# Mutating a minibinder against Hsp20

The target is the bacterial heat-shock protein Hsp20.

Target sequence: MGYYRMNPARGIEEFVKQFQGIADSIEKGITVETGNFSPRLDVTENDANFIVHIELPGVAKSDVKVSVNDEYLMTIEGEKKRSDESNLLRSERVFGAFKRNLQLPETADVEKIKATYNQGVLELTIDKKIPETPKQYEVIIN

Starting minibinder: HHYPPIYVRVNSPESGRQRIRVPDELARGVSDDELRAWLERQGLTPREAEVALRLIRAVVRQQ

Folding the sequences together gives this model.
């Protein structure tokens, strides 16, 4: 009967792979907000894009602004205006200014963002950067 | 009271954490290390706290 040793290098390799997976997903889970109206949003990712959906029911397109700064901070802001009704009997909808801030990863190409607005949903499609081709320099041998 | 309140929202698949109100003195009056430590005490991982810290600082600059 023989005894077998465990291979400690195997456990380290799997631990490193787990860390890499966690690091890739963290920035999508945290946002910051201010204001009384806080529109709900989702962020998804595929091979080519990051995609954001923001629910803005009853908000005019002209009342929504999207911007991204040099630190890759995306700001989605605007105002949900109440169309006043003189005989209001119940009020459960939230109105007012809104601002949502998202940190975009460095892999986002912030110069290539497409926005469409349909039926109160803002869709932002953010291209991922194309990896640069590594430069190669040939040394001349004399 | 002069500034809109700042909340950190942590994505939860179901009914996890809703929003964490950032006290004004922590948003504006403490070091990055202090704010990061406070965020971690609220249950954020170190990486989540770093992202939240950057976002809080950016929001404060916009105000």
């Amino acid at each position: 009967m023989g005894y077998y040793r465990m291979n400690p290098a195997r456990g380290i390799e799997e631990f490193v792979k787990q860390f890499q997976g966690i690091a890739d997903s963290i920035e999508k889970g945290i946002t910051v907000e201010t204001g009384n109206f806080s529109p709900r949003l989702d962020v998804t990712e595929n091979d080519a894009n990051f995609i954001v959906h923001i629910e803005l029911p009853g908000v005019a397109k002209s009342d929504v602004k999207v911007s991204v700064n040099d630190e890759y901070l995306m700001t989605i802001e605007g105002e949900k205006k109440r169309s006043d009704e003189s005989n209001l009997l119940r009020s459960e909808r939230v109105f007012g200014a809104f601002k949502r801030n998202l940190q975009l990863p460095e892999t986002a190409d912030v110069e290539k963002i497409k926005a469409t607005y349909n039926q109160g949903v803002l869709e932002l499609t953010i291209d991922k950067k194309i990896p640069e081709t590594p430069k190669q320099y040939e040394v001349i041998i004399n | 009271h002069h500034y809109p309140p700042i909340y950190v929202r942590v994505n939860s698949p179901e009914s996890g954490r809703q929003r964490i109100r950032v006290p004004d003195e922590l948003a504006r009056g403490v070091s990055d290390d202090e704010l990061r430590a406070w965020l971690e005490r609220q249950g954020l991982t170190p990486r989540e706290a770093e992202v939240a810290l950057r976002l809080i600082r950016a929001v404060v600059r916009q105000q």

All structures and effects on binding here are computed predictions, not measurements.

Trial 1. Arg19Lys/Ile56Val changes the binder's second strand and third helix. The starting design has no reliable pose, so neither old residue has known contacts. The variant ranks lower and is dropped. It also fails to settle on the target, leaving no contacts to explain the result.

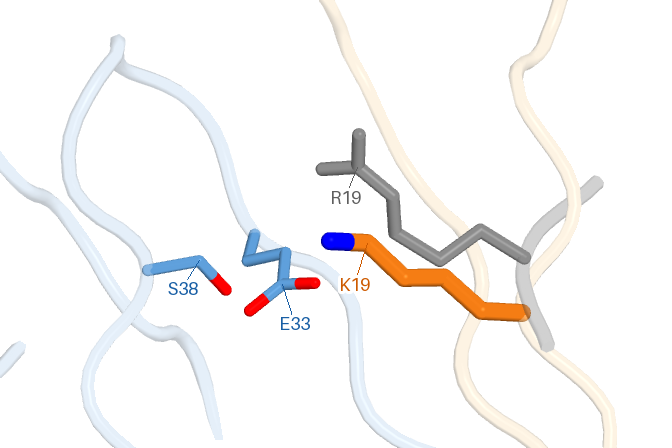
Arg19Lys with target Glu33 and Ser38, showing the old side chain in gray, the new one in orange and target residues in blue. Dashes in these pictures mark polar contacts in a single prediction; some don't hold up in repeat predictions, and the text doesn't count them.

Trial 2. Asn11His/Arg47Lys alters a loop and the third helix, again with no dependable contacts beforehand. This pair ranks higher and becomes the parent. A defined pose emerges: His11 forms a backbone hydrogen bond with target Gly29, and Lys47 rests against target Ala23 and Lys28. Either mutation could be responsible.

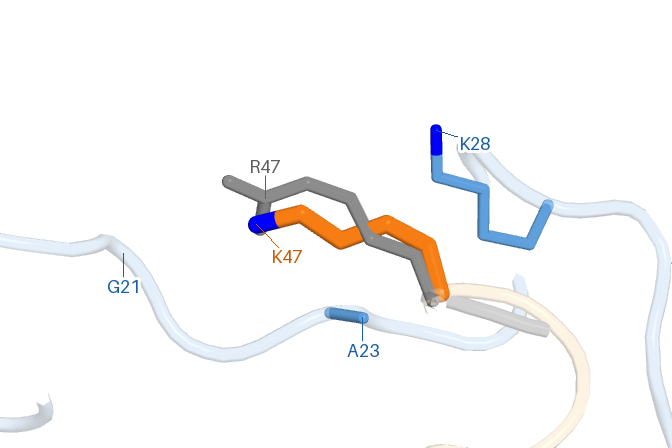
Arg47Lys with target Gly21, Ala23 and Lys28, the old binder overlaid on the new pose.

Trial 3. In Val10Tyr/Leu55Ile, the first-strand valine lies against target Ile30, while the third-helix leucine nestles among target Thr31, Val32, Asn101, Leu102 and Gln103. The design ranks far lower and loses its defined pose. Tyrosine's bulk or isoleucine's branching near the backbone may spoil the fit.

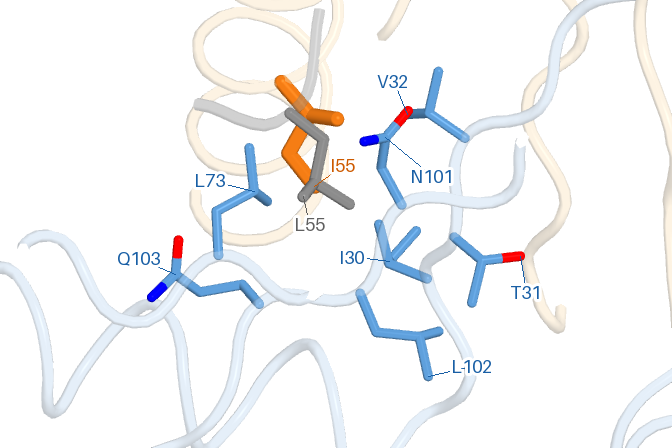
Leu55Ile with target Ile30, Thr31, Val32, Leu73 and Asn101 to Gln103.

Trial 4. Next is Arg9Tyr/Glu50Asn. On the first strand, Arg9 pairs its backbone with target Thr31 and forms a salt bridge to target Glu33, despite the target's positive Arg40 and Arg100 nearby. Glu50, on the third helix, grazes target Ala23. The ranking falls sharply, with no reliable pose. Losing the salt bridge is a plausible cause, though both residues changed.

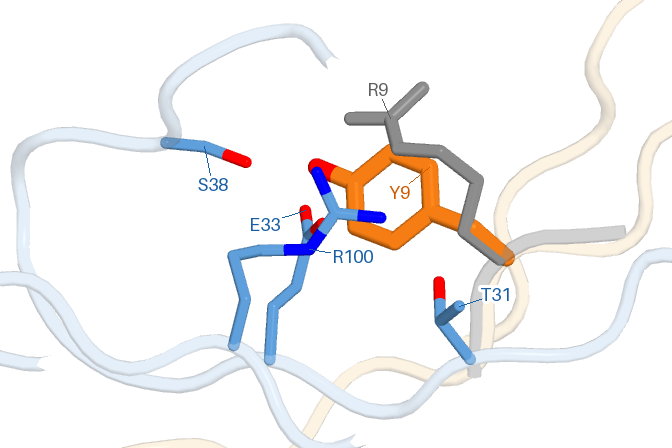
Arg9Tyr with target Thr31, Glu33, Ser38 and Arg100, the variant overlaid on the parent's pose.

Trial 5. Gln62Met replaces a glutamine at the end of the third helix that hydrogen-bonds to target Thr75 and Lys99. It ranks much lower, and the pose becomes uncertain. Methionine is similar in length but lacks the amide, so those polar links probably matter.

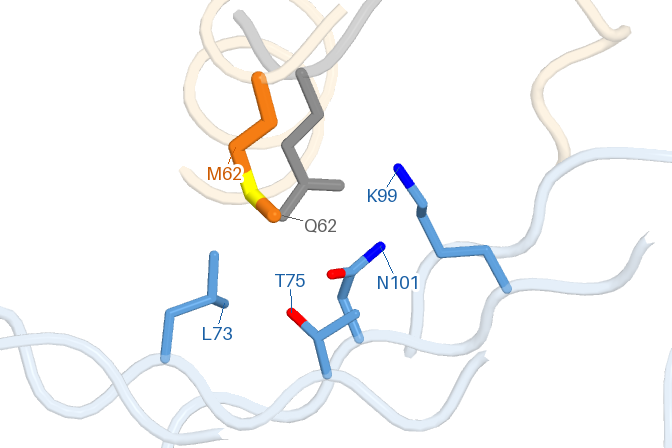
Gln62Met with target Leu73, Thr75, Lys99 and Asn101.

Trial 6. Ala52Phe enlarges a third-helix residue that just brushes target Ile30 and Val32. The result ranks far below the parent, without a dependable pose. There is probably no room for a ring between the helix and the target's strand.

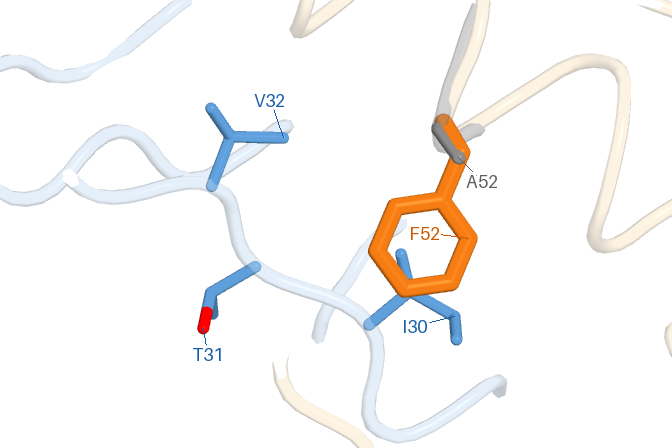
Ala52Phe with target Ile30, Thr31 and Val32, the variant overlaid on the parent's pose.

Trial 7. Ala58Glu/Val59Met lengthens two third-helix neighbors. Ala58 lightly touches target Leu73, and Val59 sits against target Val32 and Asn101. The pair ranks far higher and is carried forward. Glu58 now packs against Leu73, while Met59 keeps valine's partners and also reaches target Glu33, Thr34 and Lys99. Elsewhere, binder Pro5, Arg9 and Arg19 gain contacts, while Ile6, Lys47 and Val51 lose some. Longer side chains seem to cover this surface better, though neither can take sole credit.

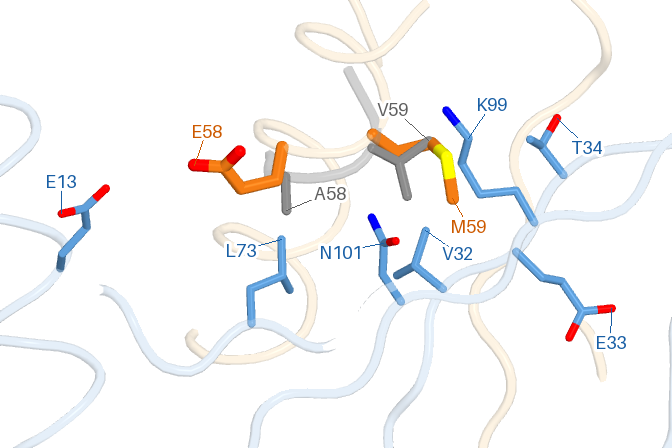
Ala58Glu/Val59Met with target residues including Val32, Glu33, Thr34, Leu73, Lys99 and Asn101.

Trial 8. Leu55Phe swaps the leucine now touching target Ile30, Thr31, Val32 and Leu73 for an aromatic residue. The variant ranks much lower and no longer docks convincingly. Both side chains are hydrophobic, suggesting that this site selects for shape.

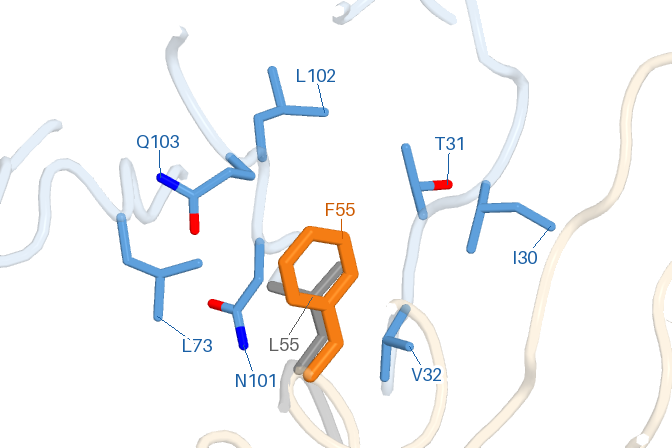
Leu55Phe with target Ile30 to Val32, Leu73 and Asn101 to Gln103.

Trial 9. Pro4Ala/Arg9Tyr combines a loop proline that skims target Thr34 with the arginine linked to target Thr31, Glu33 and now Ser38. It ranks far lower. Ala4 grazes target Thr34 and Gly35. Tyr9 keeps the backbone pairing, hydrogen-bonds to Glu33 and Ser38, and leans on target Arg100, but cannot form a salt bridge. Binder His11 and Arg19 also lose contacts. The missing charge may be responsible, though the proline could contribute.

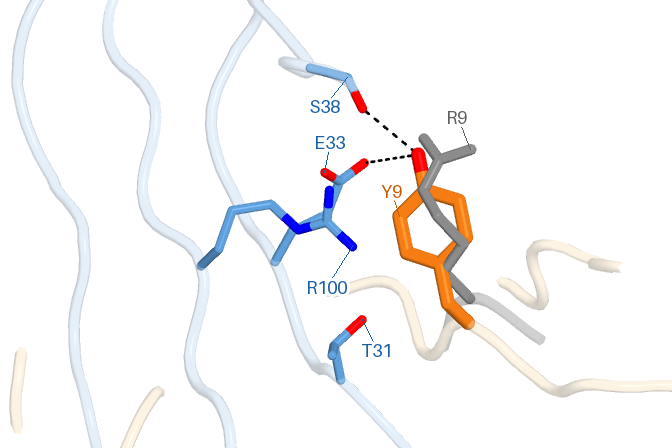
Arg9Tyr with target Thr31, Glu33, Ser38 and Arg100.

Trial 10. Val51Ala/Leu55Val shortens two third-helix residues that both touch target Ile30, with Leu55 also meeting target Thr31, Val32 and Leu73. The ranking drops steeply, and no firm pose remains. Together, the smaller side chains probably leave the hydrophobic patch underfilled.

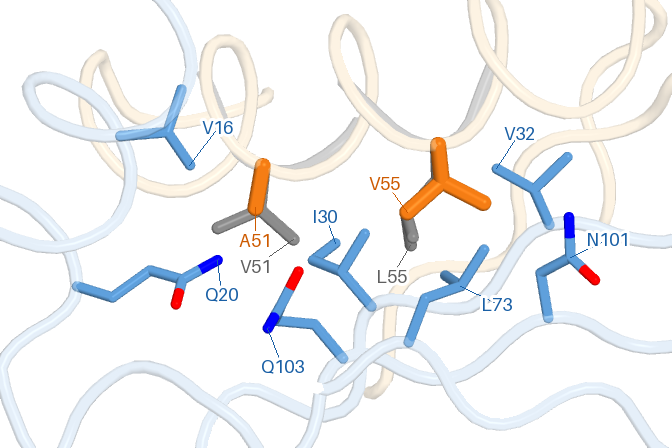
Val51Ala/Leu55Val with target residues including Ile30, Val32 and Leu73, the variant overlaid on the parent's pose.

Trial 11. Glu50Asp shortens a helix residue that has no consistent target contact in this parent. It ranks about the same, so the parent stays. Aspartate finds no steady partner either, which likely explains the tie.

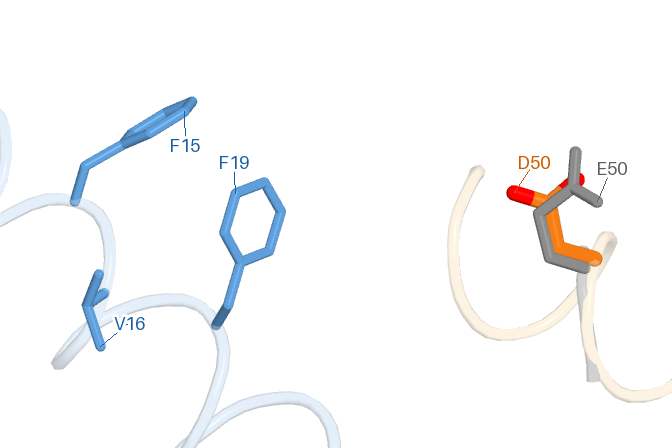
Glu50Asp with target Phe15, Val16 and Phe19.

Trial 12. Glu50Ala removes the charge from that same unengaged position. The ranking is essentially unchanged, and the parent is retained. Ala50 makes no lasting contact, although binder Arg17 comes near the like-charged target Arg40. Neither length nor charge seems important at position 50.

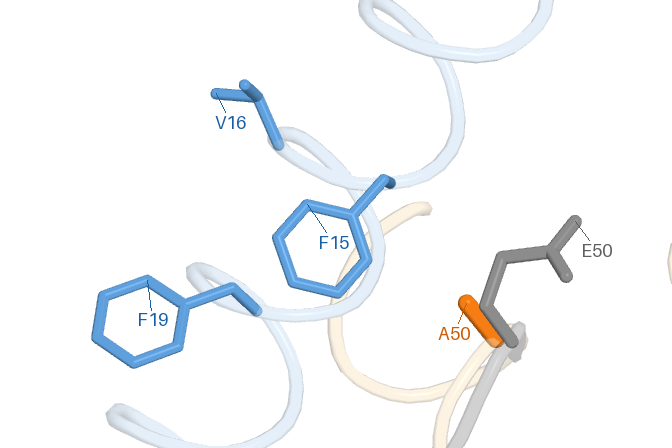
Glu50Ala with target Phe15, Val16 and Phe19.

Trial 13. Arg9Tyr now comes alone, replacing the arginine that contacts target Thr31, Glu33 and Ser38. It ranks far lower. Tyrosine preserves the backbone pairing and hydrogen-bonds to Glu33 and Ser38, but the salt bridge disappears, as does binder Arg19's packing against Glu33. This mutation is enough to cause a large drop, probably because neutral hydrogen bonds cannot replace the charge pairing.

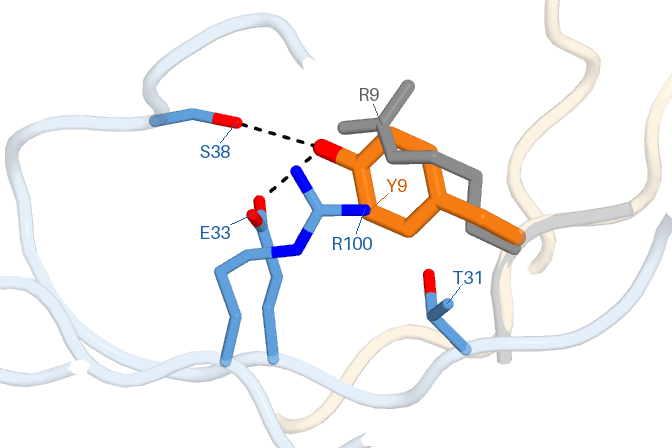
Arg9Tyr alone with target Thr31, Glu33, Ser38 and Arg100.

Trial 14. Glu48Phe/Val51Ile changes two third-helix residues resting on target Ile30. The design ranks level with the parent and is not adopted. Both still touch Ile30, and Phe48 adds target Phe19 and Gln20, but the pose shifts and binder Arg19 stops packing against target Glu33. The gains and losses may cancel.

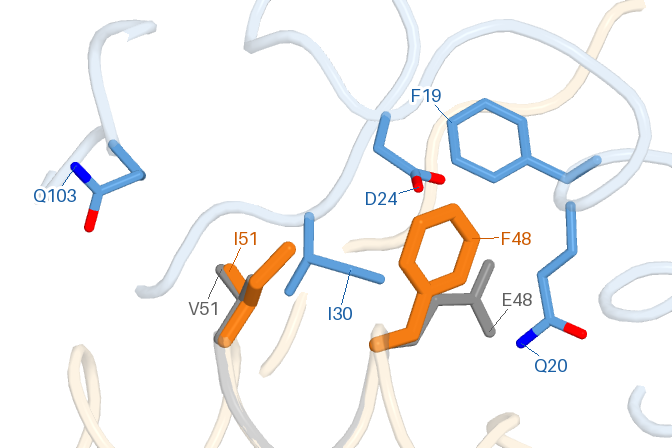
Glu48Phe/Val51Ile with target Phe19, Gln20, Asp24, Ile30 and Gln103, the old binder overlaid on the new pose.

Trial 15. In Leu44Glu/Leu55Ile, loop residue Leu44 only grazes target Ile30, while Leu55 packs against target Ile30 to Val32 and Leu73. The pair ranks much lower, with no settled pose. Isoleucine at 55 is again a suspect, but a new charge near hydrophobic Ile30 could also hurt.

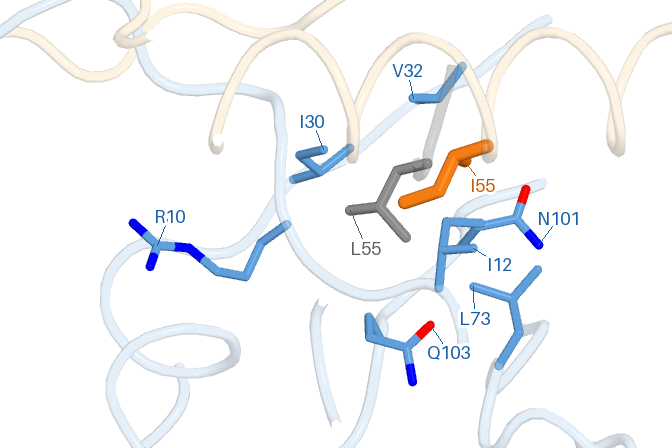
Leu55Ile with target residues including Ile30, Val32, Leu73, Asn101 and Gln103.

Trial 16. Glu48Lys/Met59Lys places two lysines on the third helix. Glu48 touches target Ile30, and Met59 spans target Val32 to Thr34, Lys99 and Asn101. The variant ranks far lower and has no reliable pose. Lys59 would put a positive charge by hydrophobic Val32 and positive Lys99, a likely mismatch, though the charge reversal at 48 may share the blame.

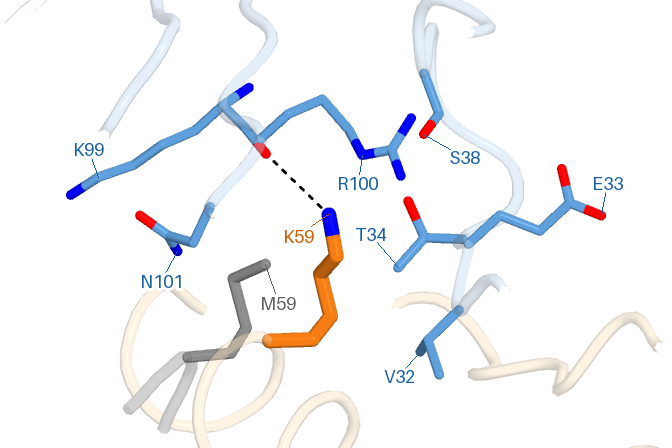
Met59Lys with target Val32 to Thr34, Ser38 and Lys99 to Asn101.

Trial 17. Leu55Trp puts the largest side chain where leucine meets target Ile30 to Val32 and Leu73. It ranks far below the parent, and the defined pose is lost. Like phenylalanine, tryptophan probably cannot fit a space that suits leucine.

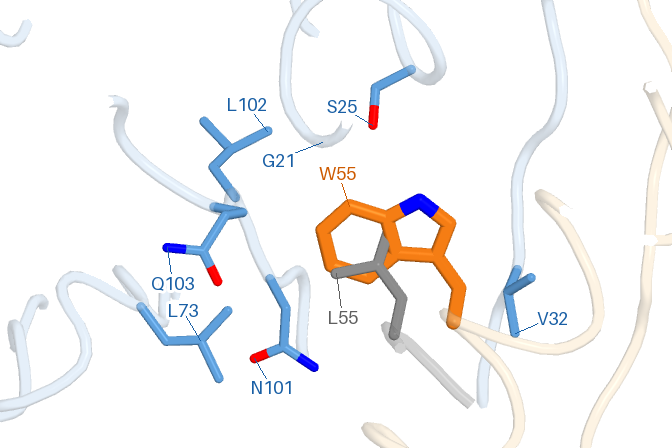
Leu55Trp with target residues including Val32, Leu73 and Asn101 to Gln103.

Trial 18. Lys47Glu reverses the charge of a third-helix residue that no longer makes steady target contact. The design ranks much higher and becomes the parent. Glu47 packs against target Lys28, and binder Val51 reaches target Ala23 and Asp24. Binder Arg19 gains a hydrogen bond to target Ser38, while Leu55 lets go of target Ile30. A negative charge near Lys28 plausibly helps seat the helix, although no salt bridge is modelled.

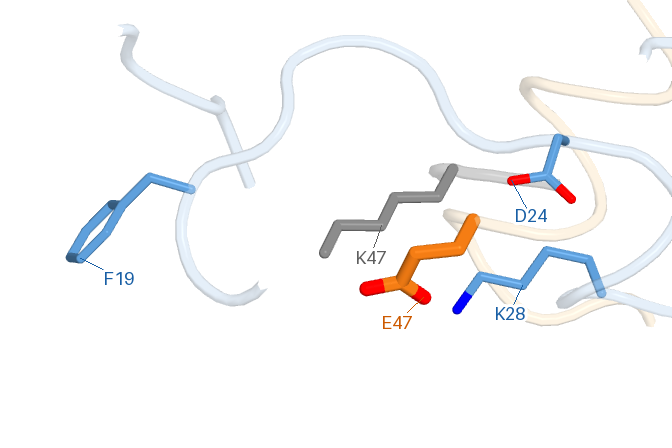
Lys47Glu with target Phe19, Asp24 and Lys28.

Trial 19. Pro5His/Val51Tyr changes a loop proline whose backbone bonds to target Thr34 and the valine tucked against target Ala23, Asp24, Lys28 and Ile30. It ranks far lower and is discarded. His5 keeps the backbone bond, while Tyr51 retains only Ile30 and turns to target Ser25 and Gln103. Binder Leu55 trades target Asn101 and Gln103 for Ile30. The ring may displace the helix, though losing proline's rigidity could also matter.

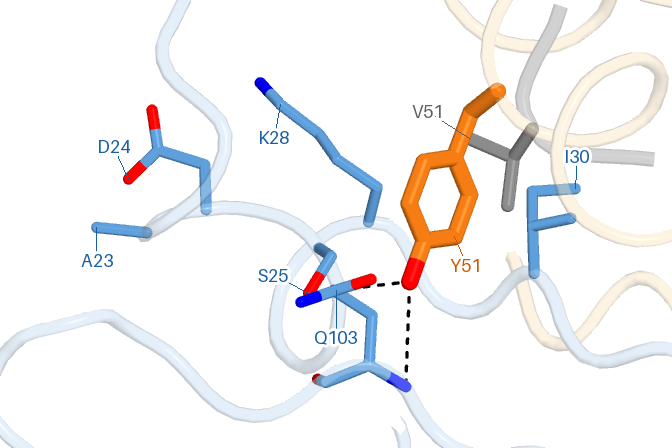
Val51Tyr with target Ala23, Asp24, Ser25, Lys28, Ile30 and Gln103.

The best design comes from trial 18. It carries Asn11His/Arg47Glu/Ala58Glu/Val59Met, ranks far higher than the start and has a confidently predicted interface.

Final sequence: HHYPPIYVRVHSPESGRQRIRVPDELARGVSDDELRAWLERQGLTPEEAEVALRLIREMVRQQ

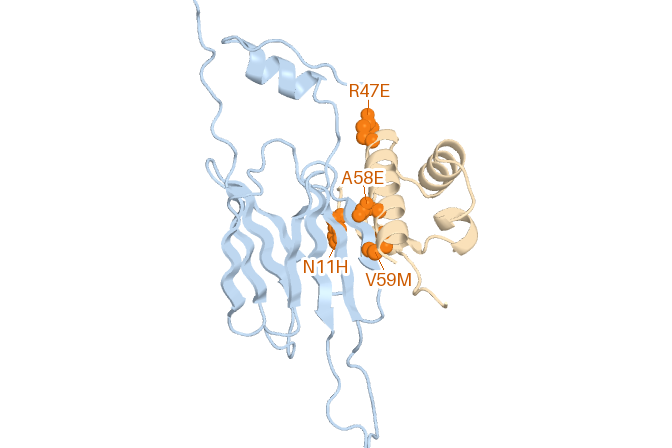
The final complex, with the target in pale blue, the binder in pale orange and side chains that differ from the start as orange spheres.

The predictions favor a binder that grips the target's Gly29 to Thr34 stretch with both a strand and a helix. On the strand side, binder Tyr7, Arg9 and His11 pair their backbones with target Glu33, Thr31 and Gly29, while Pro4 and Pro5 add backbone bonds to target Thr34. Position 9 favors arginine, which joins binder Arg19 in forming salt bridges to Glu33.

On the helix side, the predictions favor leucine at 55 against target Val32 and Leu73, a compact hydrophobic residue at 51 by target Ile30, and a small one at 52. Glutamate suits 47 beside target Lys28, the longer Glu58 and Met59 work as a pair, and 62 favors a polar amide for target Thr75 and Lys99. Position 50 is tolerant.

The clearest things to avoid are rings at 52 or 55, tyrosine at 9 and methionine at 62. Isoleucine or valine at 55, tyrosine at 51 and lysine at 59 also look unfavorable, though each appears only alongside another mutation.